# Mutations in a minibinder against a viral metagenome peptidase

The target is a peptidase from a viral metagenome.

Target sequence: MCLSLLRSLFCAKGGELPSPGNWIPWDNIIIQDGKLTVILPVGVKYWLCGVGESGSMDPVMDAGTMCLMFEVKDGTPVSADDLIVGDIAVYRKPTEVNNFLIRHRIIGKGEDELGRYFTFRGDNNNSPDKFRIRDDMVRWVVAAMFYGKEET

Starting 76-residue minibinder: SNYIRIDIHFFETPEAVFMVVLASTGRVEVFRRDKGGTITDLGSREMDSSDLRAVRAYLEEVAPEIADAFAERLGV

Predicted complex (target, then binder):
Amino acid sequence: MCLSLLRSLFCAKGGELPSPGNWIPWDNIIIQDGKLTVILPVGVKYWLCGVGESGSMDPVMDAGTMCLMFEVKDGTPVSADDLIVGDIAVYRKPTEVNNFLIRHRIIGKGEDELGRYFTFRGDNNNSPDKFRIRDDMVRWVVAAMFYGKEET
Amino acid sequence: SNYIRIDIHFFETPEAVFMVVLASTGRVEVFRRDKGGTITDLGSREMDSSDLRAVRAYLEEVAPEIADAFAERLGV
Repeated sequence: MCLSLLRSLFCAKGGELPSPGNWIPWDNIIIQDGKLTVILPVGVKYWLCGVGESGSMDPVMDAGTMCLMFEVKDGTPVSADDLIVGDIAVYRKPTEVNNFLIRHRIIGKGEDELGRYFTFRGDNNNSPDKFRIRDDMVRWVVAAMFYGKEET
Repeated sequence: SNYIRIDIHFFETPEAVFMVVLASTGRVEVFRRDKGGTITDLGSREMDSSDLRAVRAYLEEVAPEIADAFAERLGV
């Protein structure tokens, strides 16, 4: 076993996934009278959706997780410039024409002759996704998650 | 105003937990999560979300299990 292969194995080990950024200031989260209020700047488009049963983001996200997501769009308070390694984001698959969306974690940023790109991986997947994702392909970023507790 | 307000209310029944989202933009969204963790989008509607009687009427349509609880908690 060569040293480079051994180093690759060590780099892939453990649950040392990077942490996402902070998308909602604490002052904009209000808990009062049995409700949760989130305050957003005008211009932020949000989407509340559940997580499918694919398992690609286990254990952080599984069936029963609800995500609050913000649209990533130039000219709004949420843009690709704000994304960091560790963010969970939704990108449009480069080989699809419309709305084939993948929700995974950003594991890297890079630059090539075409400009900036992001690399992604599902937390429960063994390999990175095989695409270099450009700014305009990132559609949503996960800002909050709500975990349901199964009654036992 | 320069801000959007999103009020998130949770209602629990023996079978499920419901999330009712009232946005200052007028969007009302309703979700149901069963005991197994499956989340169902019960629908959304653009309305005057400050008109709590209208919201209750919508809940009677898409989530009747919680319409009375909503009315009691929110004073409708």

The site on the target comprises a strand from K35 to I39, a largely hydrophobic surface that includes Y46, L48, M66 and F146, and the adjoining loops. The starting binder pairs with that strand through backbone hydrogen bonds and lays side chains against the hydrophobic surface. All structures and outcomes here are predicted by a model, not measured, and real binding may differ.

## Design 1: Y3A and R33E

In the starting binder, loop residue Y3 rests on target I39, and R33, in the third strand, lies against target G64 and G148. With both mutations, predicted binding is much stronger, and this design becomes the incumbent, the best so far. A3 touches target V42, E33 keeps both glycine contacts, and binder I4 shifts from target V42 to L40 and Y46. Binder N2 loses its backbone hydrogen bond to target V42. A better-seated N-terminus may contribute, but neither mutation can be credited alone.

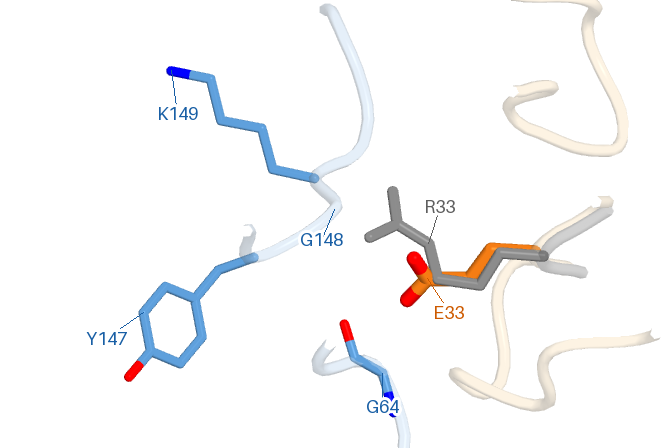
Binder R33E near target G64, G148 and K149, with the old side chain gray, the new one orange and target residues blue. These views use one predicted model apiece and draw its polar contacts as dashes; a bond that most other predictions lack is treated as absent in the text.

## Design 2: T38I

Binder T38, in the fourth strand, has no consistent contact with the target. The isoleucine variant is expected to be a much weaker binder than the incumbent. It cannot be placed reliably on the target, a result the contacts do not explain.

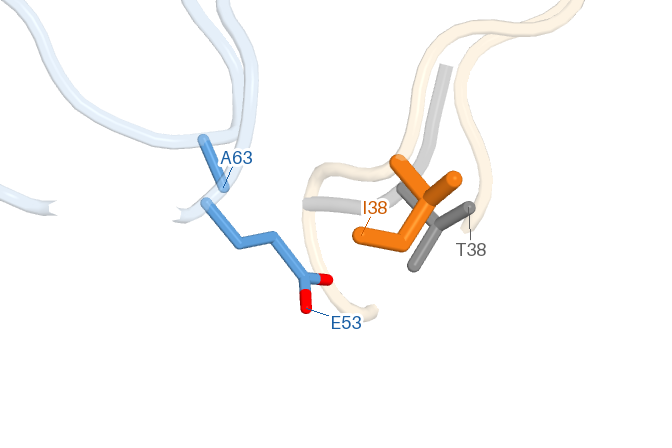
Binder T38I with target E53 and A63.

## Design 3: R5K

R5, in the binder's first strand, leans on target T37 and sits near the like charge of target K35. Lysine leaves predicted binding about the same and is not retained. It keeps the T37 contact and is no longer close to K35, suggesting that this repulsion costs little.

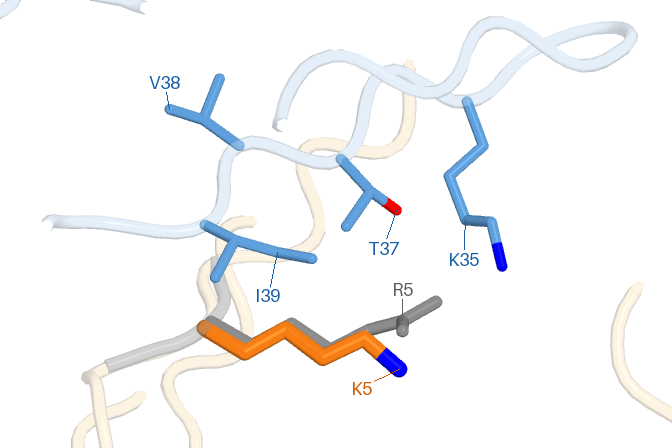
Binder R5K beside target K35, T37 and I39.

## Design 4: I6V and F31Y

In the binder's first strand, I6 forms a backbone hydrogen bond with target V38 and nestles against V38, Y46 and L68. Binder F31, in the third strand, covers target L48 and M66. Together the mutations are predicted to destabilize the complex greatly. No dependable binding mode emerges; a smaller side chain at 6, a hydroxyl at 31, or both could spoil the hydrophobic fit.

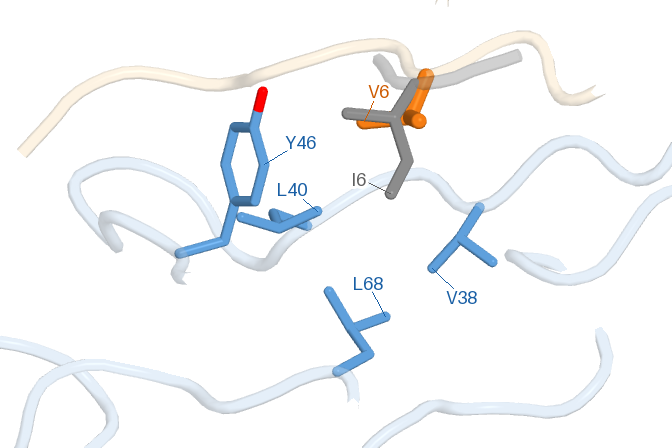
Binder I6V, overlaid on the incumbent's pose, with target V38, L40, Y46 and L68.

## Design 5: E12R and F31L

Binder E12, in the first strand, only grazes target E150 and E151, while binder F31 sits on target L48 and M66. Predicted binding is much weaker for the pair, and the binder's position becomes uncertain. Arginine might suit the nearby glutamates, but any such benefit is hidden in this combination.

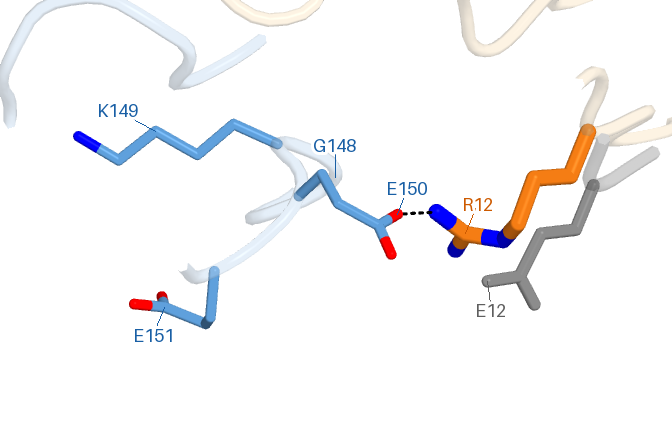
Binder E12R near target K149, E150 and E151.

## Design 6: F31L

Here only binder F31, the ring against target L48 and M66, is replaced. Leucine is predicted to destabilize the complex severely, leaving no well-defined pose. It is hydrophobic but probably lacks the ring's reach and flat surface. This mutation alone could account for design 5.

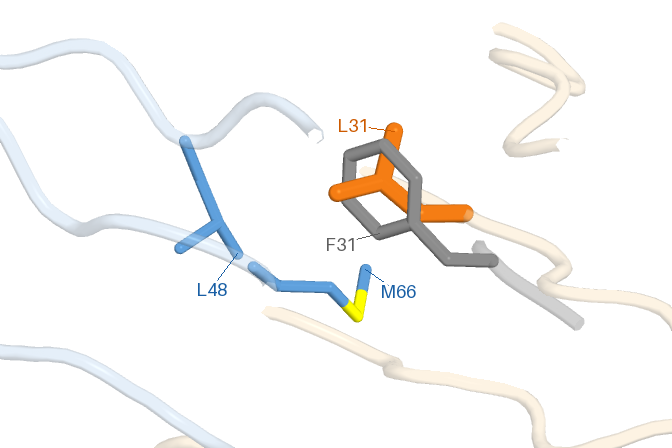
Binder F31L with target L48 and M66.

## Design 7: N2L and A3E

In the binder's N-terminal loop, N2 has no lasting target contact and A3 touches target V42. The double mutant is expected to be a far weaker binder, and its placement is unresolved. A charge beside the nonpolar valine may be costly, although the two effects are not separated.

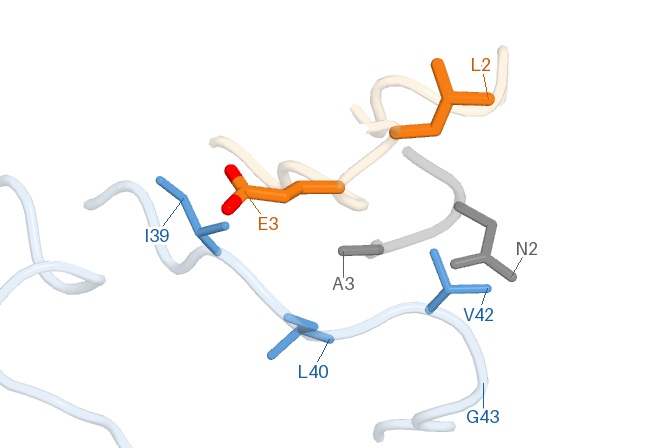
Binder N2L and A3E near target I39, L40, V42 and G43.

## Design 8: F31Y

This mutation adds a hydroxyl to binder F31, which contacts target L48 and M66. Predicted binding is much weaker, with no trustworthy pose. The hydroxyl plausibly lacks room or a hydrogen-bond partner on this nonpolar patch. F31Y suffices to explain design 4, so the effect of I6V remains unknown.

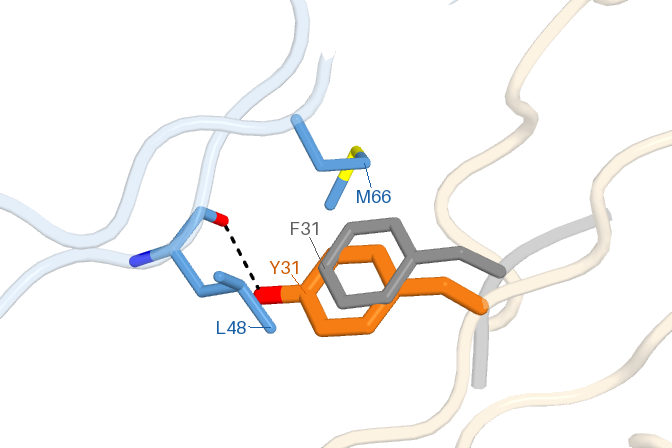
Binder F31Y with target L48 and M66.

## Design 9: D7P

Binder D7, in the first strand, lies against target K35 and hydrogen-bonds to T37. Proline is predicted to destabilize the complex sharply, and no clear arrangement is found. Besides removing the carboxylate, it lacks a backbone NH and probably distorts the pairing strand.

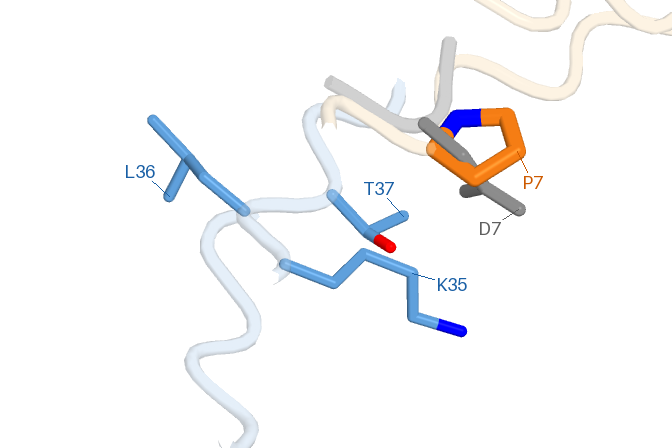
Binder D7P, overlaid on the incumbent's pose, with target K35, L36 and T37.

## Design 10: M19Q

From the binder's second strand, M19 reaches target M66. The glutamine variant is expected to be a much weaker binder and cannot be positioned with confidence. Glutamine is similar in length, which points to its polarity as the likely problem.

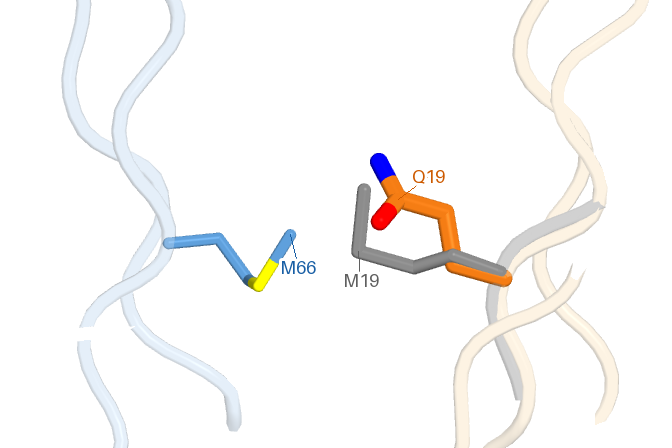
Binder M19Q, overlaid on the incumbent's pose, with target M66.

## Design 11: H9Y

Binder H9, in the first strand, contacts target K35. Tyrosine is predicted to stabilize the complex, and H9Y joins Y3A and R33E in the incumbent. Y9 touches the same lysine, and its larger ring may cover the aliphatic chain better. The gain comes despite a lost salt bridge between the binder's own K35 and target E150.

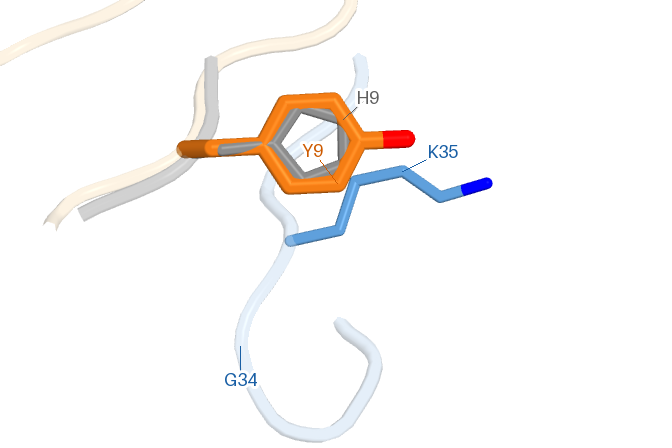
Binder H9Y beside target G34 and K35.

## Design 12: E33F

Binder E33 now contacts only target G64. With phenylalanine, predicted binding is stronger, and this design becomes the incumbent. F33 meets target M66 and G148, probably extending the hydrophobic interface beside binder F31. Binder F10 replaces I8 against target F146, and salt bridges form from binder D7 to target K35 and from binder K35 to target E150.

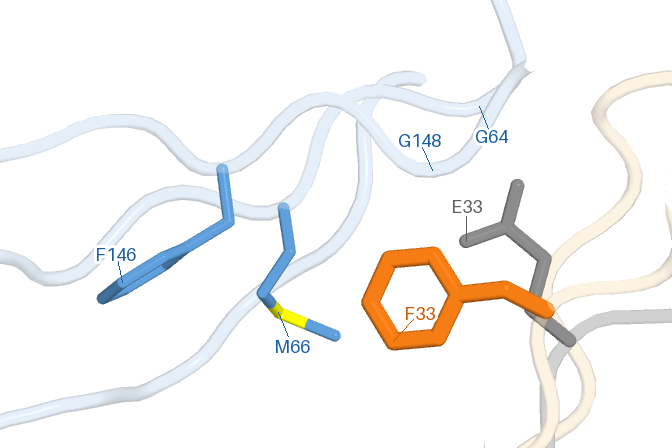
Binder E33F among target G64, M66, F146 and G148.

## Design 13: M19R

In the incumbent, binder M19 touches both target M66 and F146. Arginine is predicted to destabilize the complex greatly, and the pose becomes unreliable. As with glutamine, the likely cost is burying a polar group, here a charged one, against hydrophobic residues.

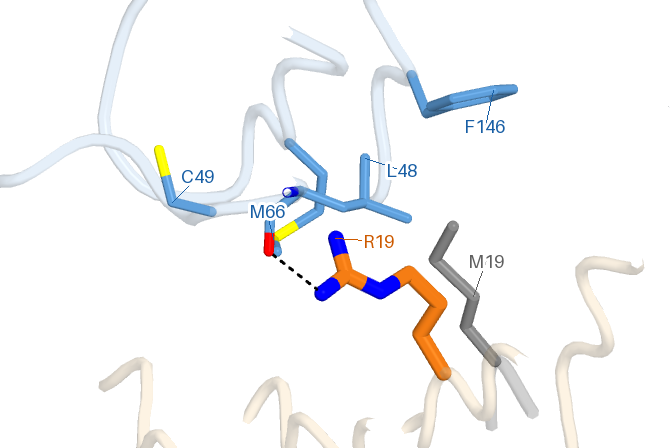
Binder M19R with target L48, M66 and F146.

## Design 14: D7Y and M19V

Binder D7 forms a salt bridge with target K35 and a hydrogen bond with T37, while binder M19 spans target M66 and F146. This design is expected to be a much weaker binder. Y7 still touches K35 and T37 but makes neither polar interaction, and the shorter V19 hardly reaches M66. Either loss could be responsible.

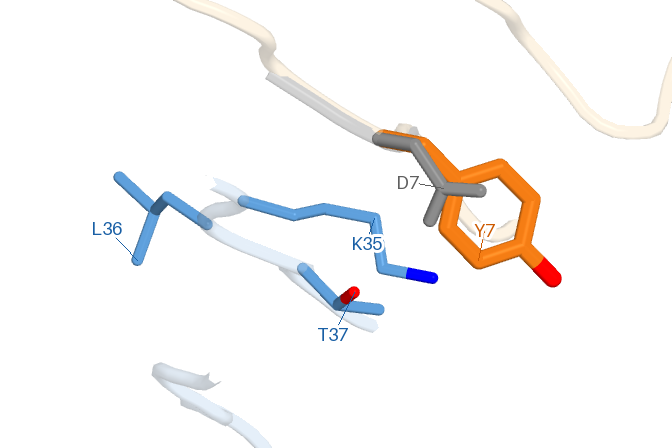
Binder D7Y beside target K35, L36 and T37.

## Design 15: R5K

R5K now comes alongside Y9 and F33, with binder R5 still on target T37 and near target K35. Predicted binding is essentially unchanged, so the incumbent keeps arginine. Lysine again preserves the T37 contact, and the two residues appear interchangeable here.

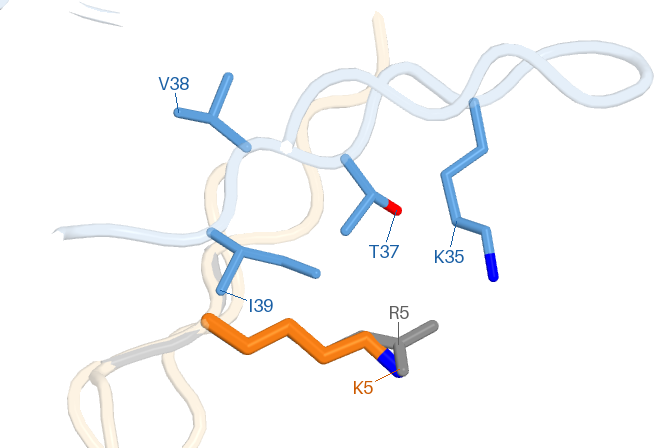
Binder R5K with target K35, T37 and I39.

## Design 16: D7Y and I8D

Binder D7 engages target K35 and T37, and its neighbor I8 both contacts target L36 and hydrogen-bonds to its backbone. The two mutations make predicted binding far weaker, with no credible pose. Removing the carboxylate at 7 and placing a charge against leucine could each contribute.

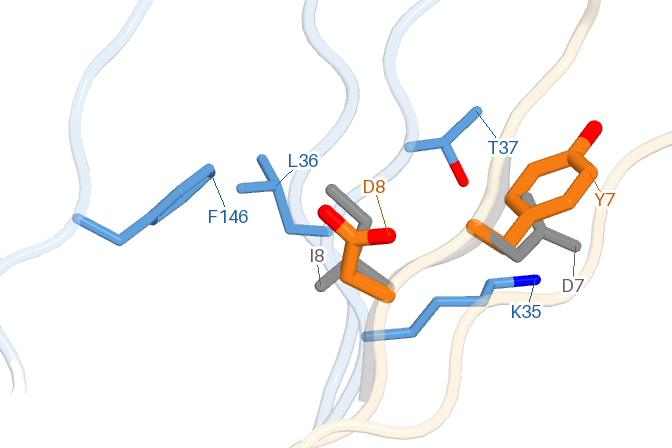
Binder D7Y and I8D, overlaid on the incumbent's pose, with target K35, L36, T37 and F146.

## Design 17: D7Q and F10Y

Binder D7 makes polar contacts with target K35 and T37, and F10, on the same binder strand, rests on target F146. The combination is predicted to destabilize the complex substantially. Q7 stays against both partners without the salt bridge or hydrogen bond, and Y10 only brushes F146. The loss at 7 echoes design 14, but again is not isolated.

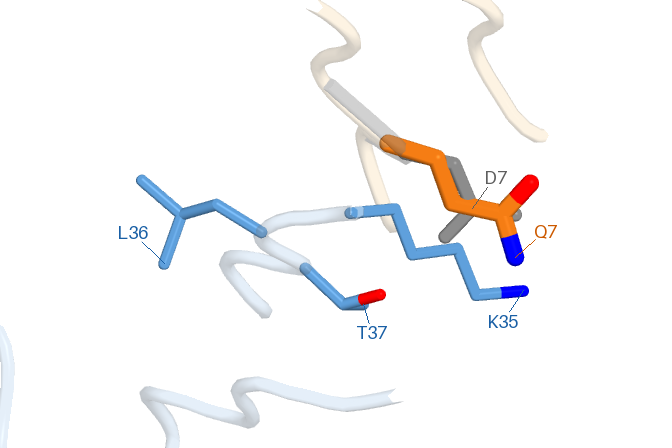
Binder D7Q beside target K35, L36 and T37.

## Design 18: K35A

The binder's K35, in a loop, forms a salt bridge with target E150. Predicted binding is about the same with alanine, and the incumbent stands. A35 scarcely contacts target K149 and E150, so the salt bridge seems dispensable, perhaps because water competes for both charges.

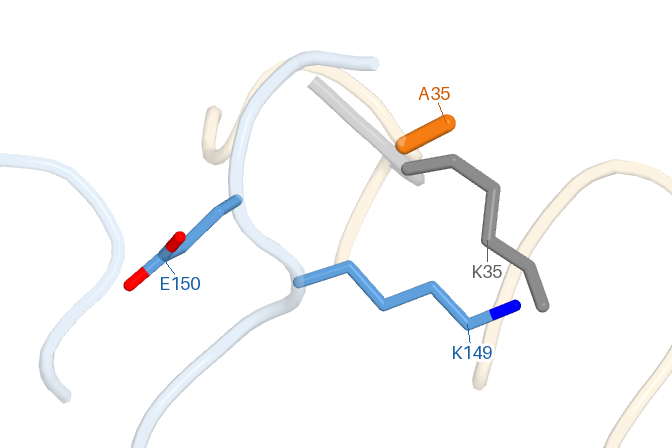
Binder K35A near target K149 and E150.

## The best design: Y3A, H9Y and R33F

Design 12 is the best overall and is expected to be a much stronger binder than the starting sequence. It carries Y3A, H9Y and R33F, the last by way of glutamate, and its interface is predicted with confidence.

Final sequence: SNAIRIDIYFFETPEAVFMVVLASTGRVEVFRFDKGGTITDLGSREMDSSDLRAVRAYLEEVAPEIADAFAERLGV

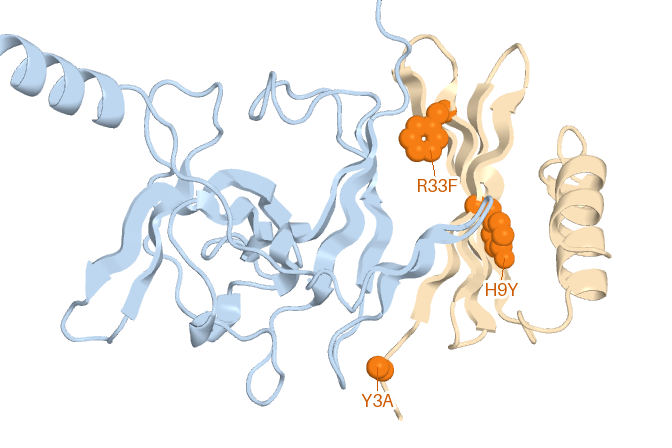
The final complex, with the target pale blue, the binder pale orange and the Y3A, H9Y and R33F side chains as orange spheres.

## What the predictions favor against this target

The predictions favor a binder that pairs its backbone with target L40, V38 and L36, here through isoleucines at binder positions 4, 6 and 8. On the strand's other face, they favor tyrosine at 9 against target K35 and aspartate at 7 for target K35 and T37. Every design lacking that aspartate has much weaker predicted binding, although only proline is tested alone.

Over target L48, M66 and F146, they favor closely fitting nonpolar side chains: methionine at binder position 19 and phenylalanine at 31 and 33. Alanine at 3 and phenylalanine at 10 are supported only by paired mutations. Binder position 5 accepts arginine or lysine, and 35 accepts lysine or alanine.

The changes to avoid in the binder are proline in the pairing strand, polar or charged residues at 19, leucine or tyrosine at 31, isoleucine at 38 and, less certainly, acidic residues at 3 and 8.